Scientist: A lone tryptophan sits in a strand of this site, next to a helix rich in alanine. The target is a response regulator receiver domain protein from Hoeflea, and the binder is a nanobody, both numbered sequentially.

Target: MHHQTGSILVLEDQPLIALDLEELLSGAGFDNLTLLSSCAEAESWLKSNRPDAAILDINLRDGECTEVAHILAARSIPFIIHSGNLKAEADSVFLRGTWIAKPAQPHALLTALHISLAASEAARSD

Starting nanobody: DVQLQESGGGLVQAGGSLRLSCAASGSILSFNPLGWWRQAPGKEREFVARILNYEDTVLADSVKGRFTISIDSAENTLALQMNRLKPEDTAVYYCFAIGNGVYWGQGTQVTVSS

This is the structural model for those sequences.
Amino acid sequence: MHHQTGSILVLEDQPLIALDLEELLSGAGFDNLTLLSSCAEAESWLKSNRPDAAILDINLRDGECTEVAHILAARSIPFIIHSGNLKAEADSVFLRGTWIAKPAQPHALLTALHISLAASEAARSD
Amino acid sequence: DVQLQESGGGLVQAGGSLRLSCAASGSILSFNPLGWWRQAPGKEREFVARILNYEDTVLADSVKGRFTISIDSAENTLALQMNRLKPEDTAVYYCFAIGNGVYWGQGTQVTVSS
Repeated sequence: MHHQTGSILVLEDQPLIALDLEELLSGAGFDNLTLLSSCAEAESWLKSNRPDAAILDINLRDGECTEVAHILAARSIPFIIHSGNLKAEADSVFLRGTWIAKPAQPHALLTALHISLAASEAARSD
Repeated sequence: DVQLQESGGGLVQAGGSLRLSCAASGSILSFNPLGWWRQAPGKEREFVARILNYEDTVLADSVKGRFTISIDSAENTLALQMNRLKPEDTAVYYCFAIGNGVYWGQGTQVTVSS
């Protein structure tokens, strides 16, 4: 795939990490990015918008983004958890997503995103 | 480091069956999701199947109704049961597993003769 037409929600409150993610995703051909820095912003944005996939840090300044994960799961929107937290200690709703621990290896996030989008596309073609 | 090893590939006639297995160097249940991609000669890799949370399965349209993905906890393997094989299923099949990163096996050749 040379060009990626999907819309990606990125939820990250550390500015340098958000810039790194934006550069990584844009460099891979994802040109439709929405970067938000709080759980409240993401919840509000999801009321009127639907991304094709999301990358979430689950511990932000305004708490755990458990409700964001519930919204994404209920809408069958794939999401990647990009977190420094231990997977075993996470709220069970986050297990509905693909877990990539911080710090991520180069390309791990991109590959997980491509797998998630491919699986979501296959599921919708039913 | 995580290592994945596929087995069960081979030559089979159209209409036949094969069962692929993917073993991990650690517990297979430490990964989520797990799945299979394939690459036919001269083509890009394509999604085949994945299993999320050890129960939520998705298969590509081209293999729905013929392939089944499962985890065998007793054998500590990911499996792909491939029935009613067609020549267009000929490819190298790669297992993948997601944990701290994304891991791929070296691939196993499946060849379906007409």

Colleague: That tryptophan is the target's W99. Every structure and outcome here is computed, and none is measured.

Scientist: The first round edits the binder's CDR3, where N100 grazes target A101. What does N100W do to binding?

Colleague: It greatly weakens predicted binding, leaving no reliable pose. The large indole ring may be hard to accommodate in this design.

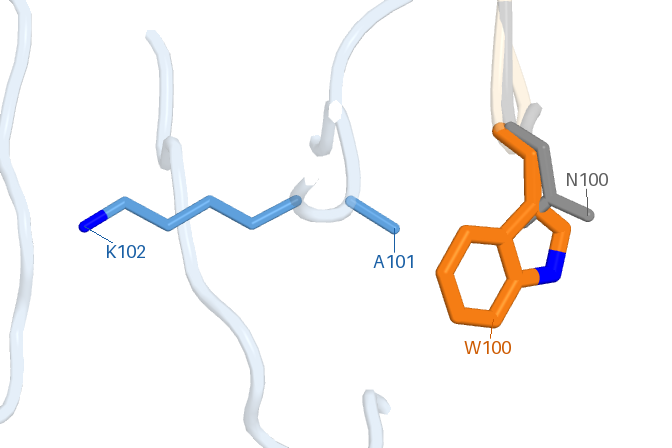
N100W is overlaid on the earlier pose near target A101 and K102, with the old side chain gray, the new one orange and target residues blue. The close-ups each come from a single predicted structure, whose polar contacts are dashed; a bond that most other predictions lack is treated as absent in the text.

Scientist: Binder N32, in CDR1, brushes target K87, L95, G97, T98 and W99. Is N32L favourable?

Colleague: No, it is predicted to be very unfavourable, and the docking becomes uncertain. Leucine is similar in size but lacks the amide, so polarity may matter here.

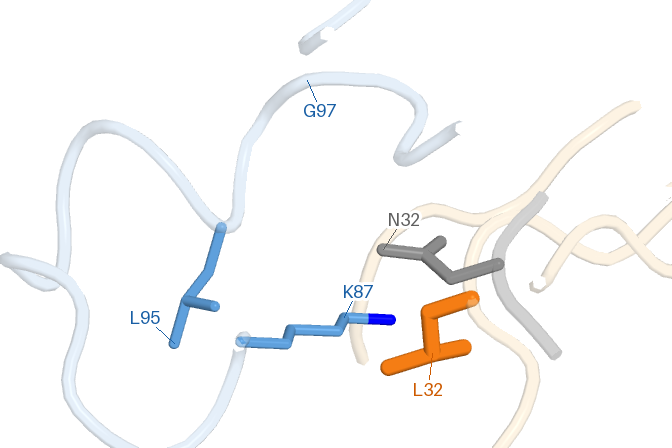
N32L is shown with target K87, L95 and G97.

Scientist: Binder F96, in CDR3, rests against target I115. Give me a call on F96G: keep, cut or indifferent?

Colleague: Cut; modelled binding falls steeply and no convincing complex forms. Removing the ring probably leaves a gap over the helix's hydrophobic face.

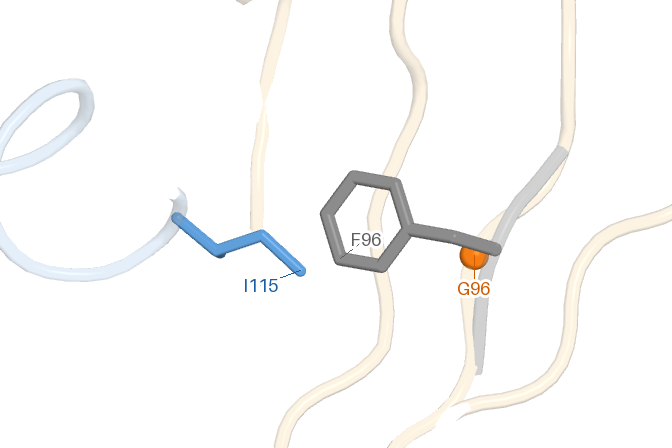
F96G is shown with target I115.

Scientist: Next, P33D together with N100W. Binder P33, in CDR1, lies against target T98, while N100 still grazes target A101. Is binding preserved?

Colleague: Preserved and improved in the prediction, so both edits enter the working design. D33 keeps the packing and adds a hydrogen bond to target T98, and W100 leans on target A101. Elsewhere, binder R50 bonds to target T98, N32 bonds to the target's G97 backbone, and binder W104 meets target I115.

The polar network may anchor the strand. Since N100W fares badly alone, its effect evidently depends on context, but P33D has no solo test, so the credit stays with the pair.

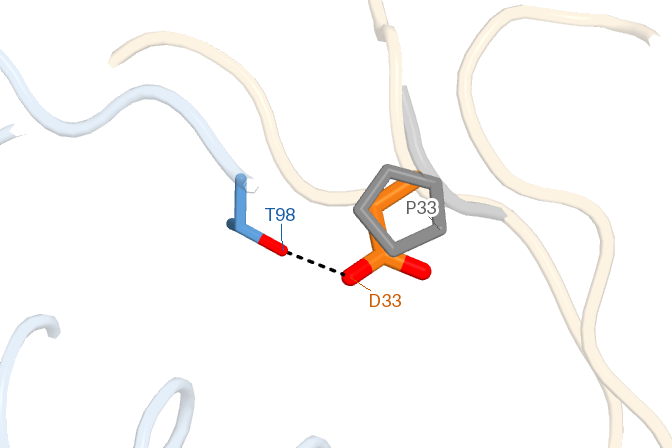
P33D is shown with target T98.

Scientist: Binder N53, in CDR2, sits against target L95. Is N53E better, worse or the same as the working design?

Colleague: Far worse, as computed, with no dependable pose. A longer, charged side chain may be awkward beside that leucine.

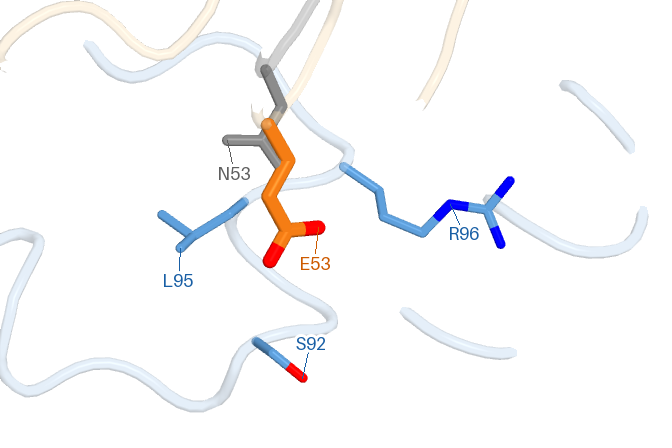
N53E is shown with target S92, L95 and R96.

Scientist: Binder N32 now hydrogen-bonds to the backbone of target G97. What does N32Y do?

Colleague: It sharply weakens predicted binding, and the pose is again uncertain. Like leucine, tyrosine lacks the short amide that seems to suit this backbone.

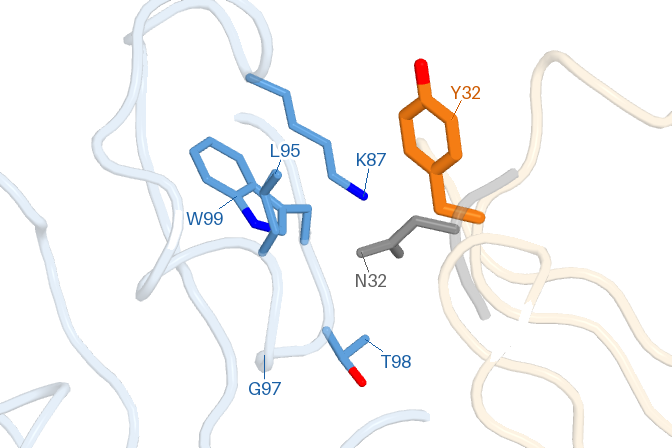
N32Y is shown with target K87, L95, G97, T98 and W99.

Scientist: Binder G101, in CDR3, has no consistent contact with the target. Is G101D favourable?

Colleague: Yes, the prediction favours it, and it joins the working design. The aspartate only skims target Q105 and A108, which hardly explains the gain. Replacing glycine might steady the loop.

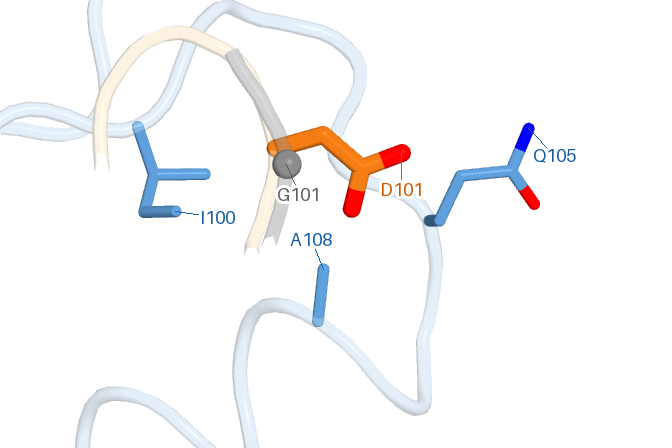
G101D is shown with target I100, Q105 and A108.

Scientist: Binder L52, in CDR2, presses on target G97. Keep or cut L52M?

Colleague: Cut; expected binding worsens. Methionine still reaches target G97, but binder N32 loses its bond to that backbone and its packing on target W99, while binder D33 stops packing on target T98. The longer side chain may unsettle neighbouring CDR1.

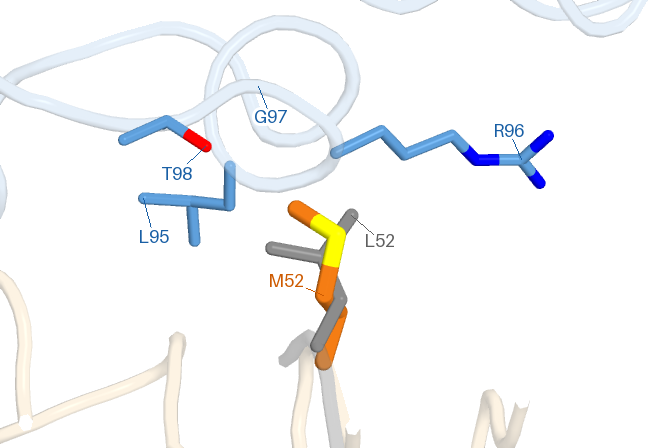
L52M is shown with target L95, R96, G97 and T98.

Scientist: Back to binder F96, against target I115. Is binding preserved with F96Y?

Colleague: Yes, and predicted to improve, so the working design takes Y96. Its ring still covers target I115, presumably retaining the packing that glycine gives up. The contacts don't show what the hydroxyl adds.

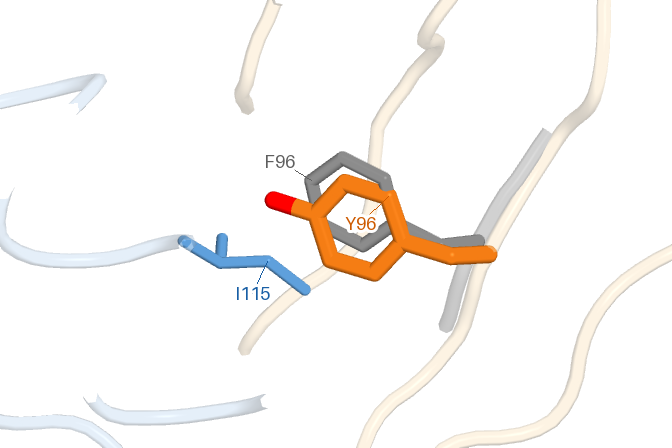
F96Y is shown with target I115.

Scientist: Binder V58, in CDR2, lies across target A119, A122 and A123. Is V58P better, worse or the same?

Colleague: Far worse in the model. Proline only grazes target A123, and a new contact between binder W100 and target Q105 doesn't compensate. Small alanines need a close partner, and proline probably distorts the backbone that holds valine against them.

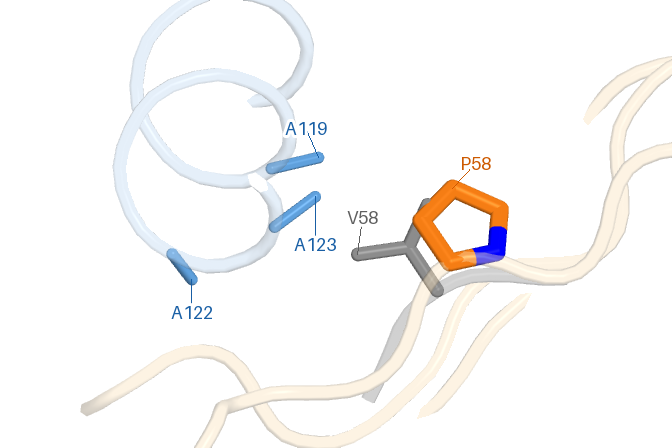
V58P is shown with target A119, A122 and A123.

Scientist: Binder Y96 covers target I115. What does Y96E do?

Colleague: Predicted binding drops heavily, with no trustworthy pose. Glutamate would put a charge against a hydrocarbon side chain, and like glycine it offers no ring.

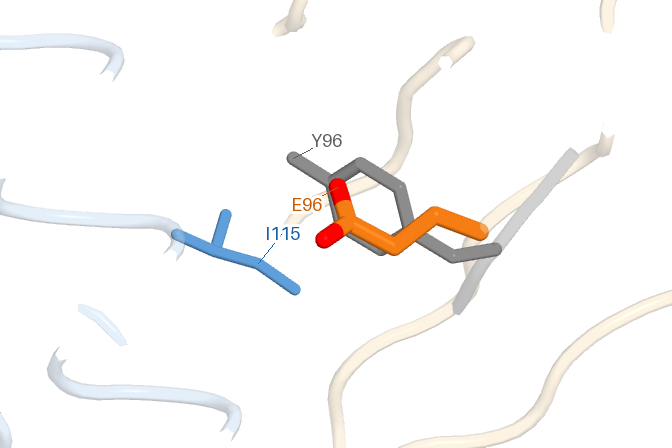
Y96E is overlaid on the earlier pose beside target I115.

Scientist: Binder Y54, in CDR2, just reaches target K87. Is Y54F favourable?

Colleague: It is predicted to be neutral, so the working design keeps tyrosine. Phenylalanine makes no lasting target contact, suggesting that the hydroxyl contributes little.

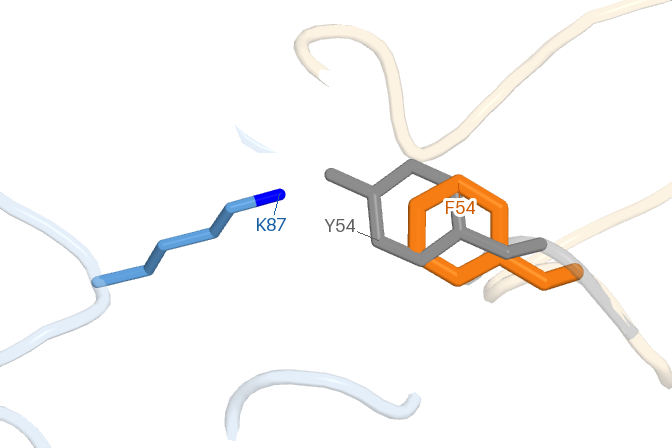
Y54F is shown with target K87.

Scientist: Binder N53 still lies against target L95. What is the call on N53F?

Colleague: Cut; computed binding worsens. The ring packs on target L95 too, but binder D61, far off in the framework, loses its hydrogen bond to target S125 and moves away from target D126. Extra bulk may tilt the nanobody. With the glutamate result, this suggests a preference for something small and neutral.

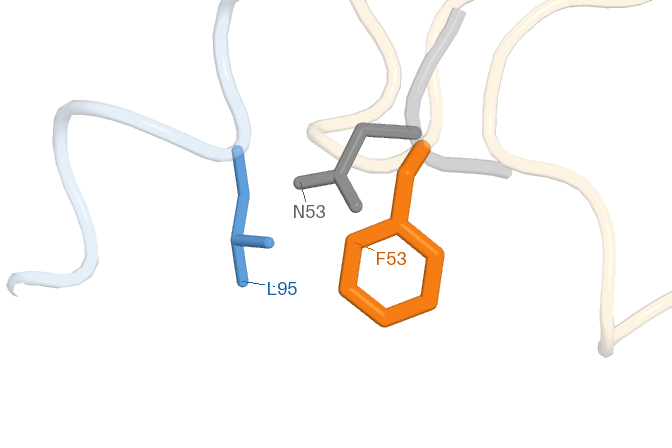
N53F is shown with target L95.

Scientist: Binder F31, in CDR1, has a glancing contact with target K87. Is binding preserved with F31S?

Colleague: Yes, essentially unchanged in the prediction, and the working design stays as it is. Serine has no regular target contact, so the ring seems dispensable. Binder D61 also drifts from the like-charged target D126, without evident benefit.

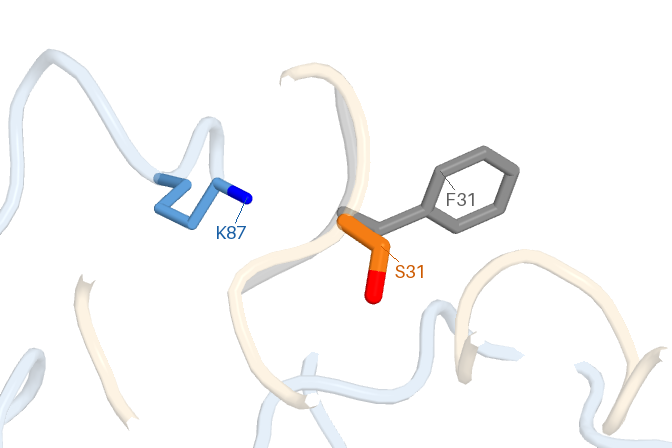
F31S is shown with target K87.

Scientist: Binder N32 now bonds to the backbone at both G97 and W99 of the target. Is N32D better, worse or the same?

Colleague: Far worse, by prediction. Aspartate instead packs on target K87 and forms a salt bridge with it. Binder D33 loses its packing on target T98, as does binder I98 on target I100. Asparagine's amide can both donate and accept hydrogen bonds, whereas a carboxylate only accepts. Leucine, tyrosine and aspartate all lack that amide, which may explain their shared outcome.

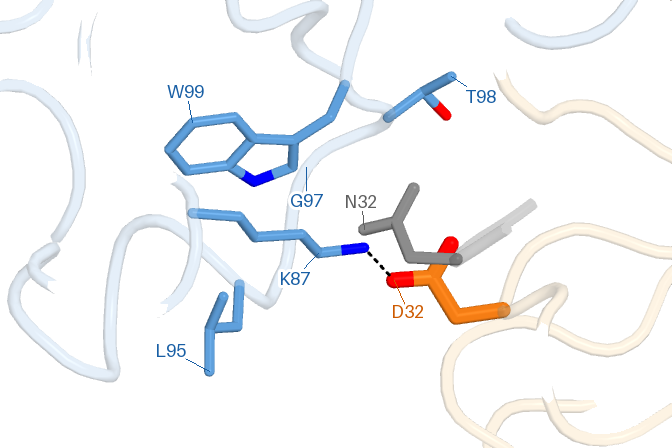
N32D is shown with target K87, L95, G97, T98 and W99.

Scientist: Binder V102, in CDR3, nestles against target A108 and T111. What does V102I do?

Colleague: It weakens predicted binding. Isoleucine keeps both contacts, and binder D101 gains packing on target Q105, so the contacts leave the loss unexplained. Perhaps the extra carbon crowds a snug spot.

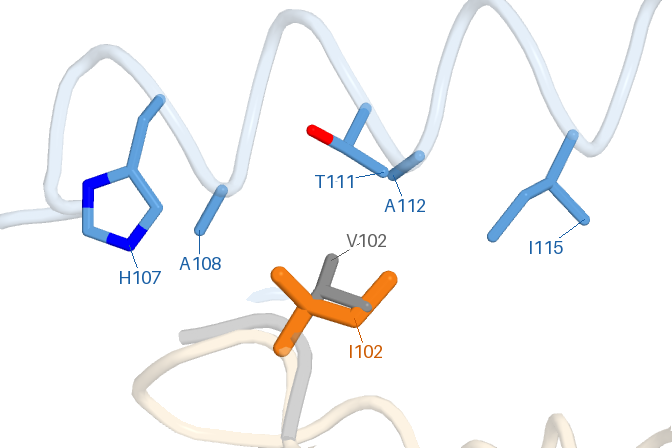
V102I is shown with target H107, A108, T111, A112 and I115.

Scientist: Now D33W with R50V. Binder D33 and R50, the latter in CDR2, both hydrogen-bond to target T98. D33 also packs on it, and R50 on target A119. Is the pair favourable?

Colleague: No, strongly unfavourable as modelled. W33 spreads over target I80, T98, A112, I115 and S116, and V50 meets target I115. Binder N53 gains a bond to the target's G97 backbone, and binder I98 reaches target T111.

But both bonds to target T98 disappear, along with binder N32's bond to target G97 and binder W37's packing on target I115 and A118. The new hydrophobic contact apparently cannot replace these, though neither edit can be blamed alone.

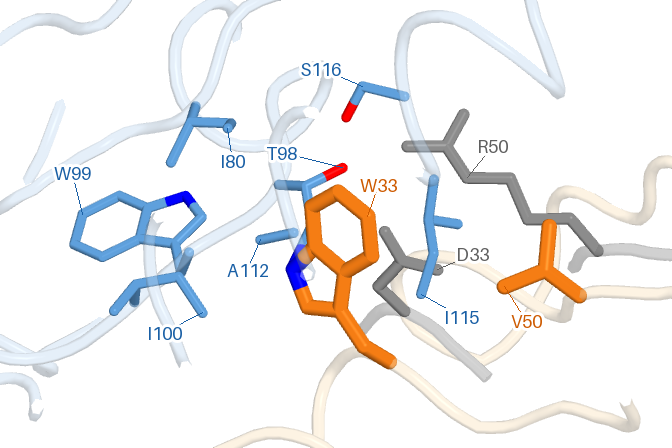
D33W and R50V are shown with target I80, T98, W99, I100, A112, I115 and S116.

Scientist: Which design is best overall?

Colleague: The one carrying P33D, F96Y, N100W and G101D, predicted to bind far better than the start, with a confident interface.

Final nanobody: DVQLQESGGGLVQAGGSLRLSCAASGSILSFNDLGWWRQAPGKEREFVARILNYEDTVLADSVKGRFTISIDSAENTLALQMNRLKPEDTAVYYCYAIGWDVYWGQGTQVTVSS

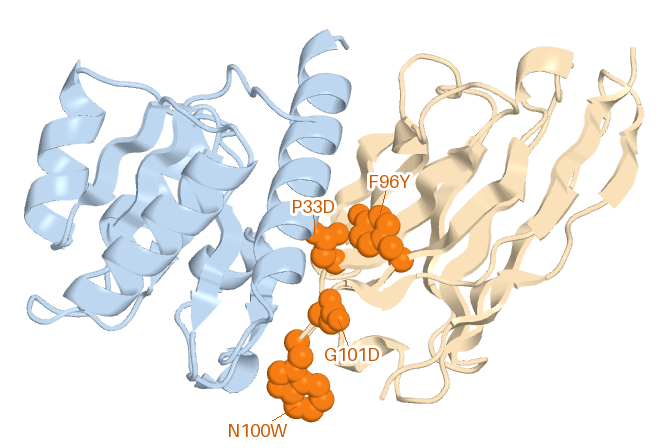
The whole final complex shows the target in pale blue, the binder in pale orange and the side chains that differ from the start as orange spheres.

Scientist: So what does this target want from a binder?

Colleague: Along the strand, the predictions favour precise polar partners: an amide at binder position 32 for the backbone of target G97 and W99, and binder D33 and R50 bonding to target T98. Nearby, they prefer the binder's own L52 and N53 to the replacements tried.

Along the helix, they favour close hydrophobic packing. An aromatic ring at binder position 96, preferably tyrosine, joins binder W37 and W104 around target I115. Binder F47 and V58 cover the alanines, and binder V102 fits against target A108 and T111.

At the edges, binder W100, favoured in company with D33, rests on target A101, and binder D101 hydrogen-bonds to target H107 in the final model. Binder D61 bonds to target S125 and K64 pairs with target D126, though neither is tested by an edit. Binder positions 31 and 54 look tolerant.

The predictions argue against losing the amide at binder position 32, even for a salt bridge, against glycine or glutamate at 96, proline at 58 and extra bulk at 53 or 102, and against trading the hydrogen bonds to target T98 for hydrophobic contact.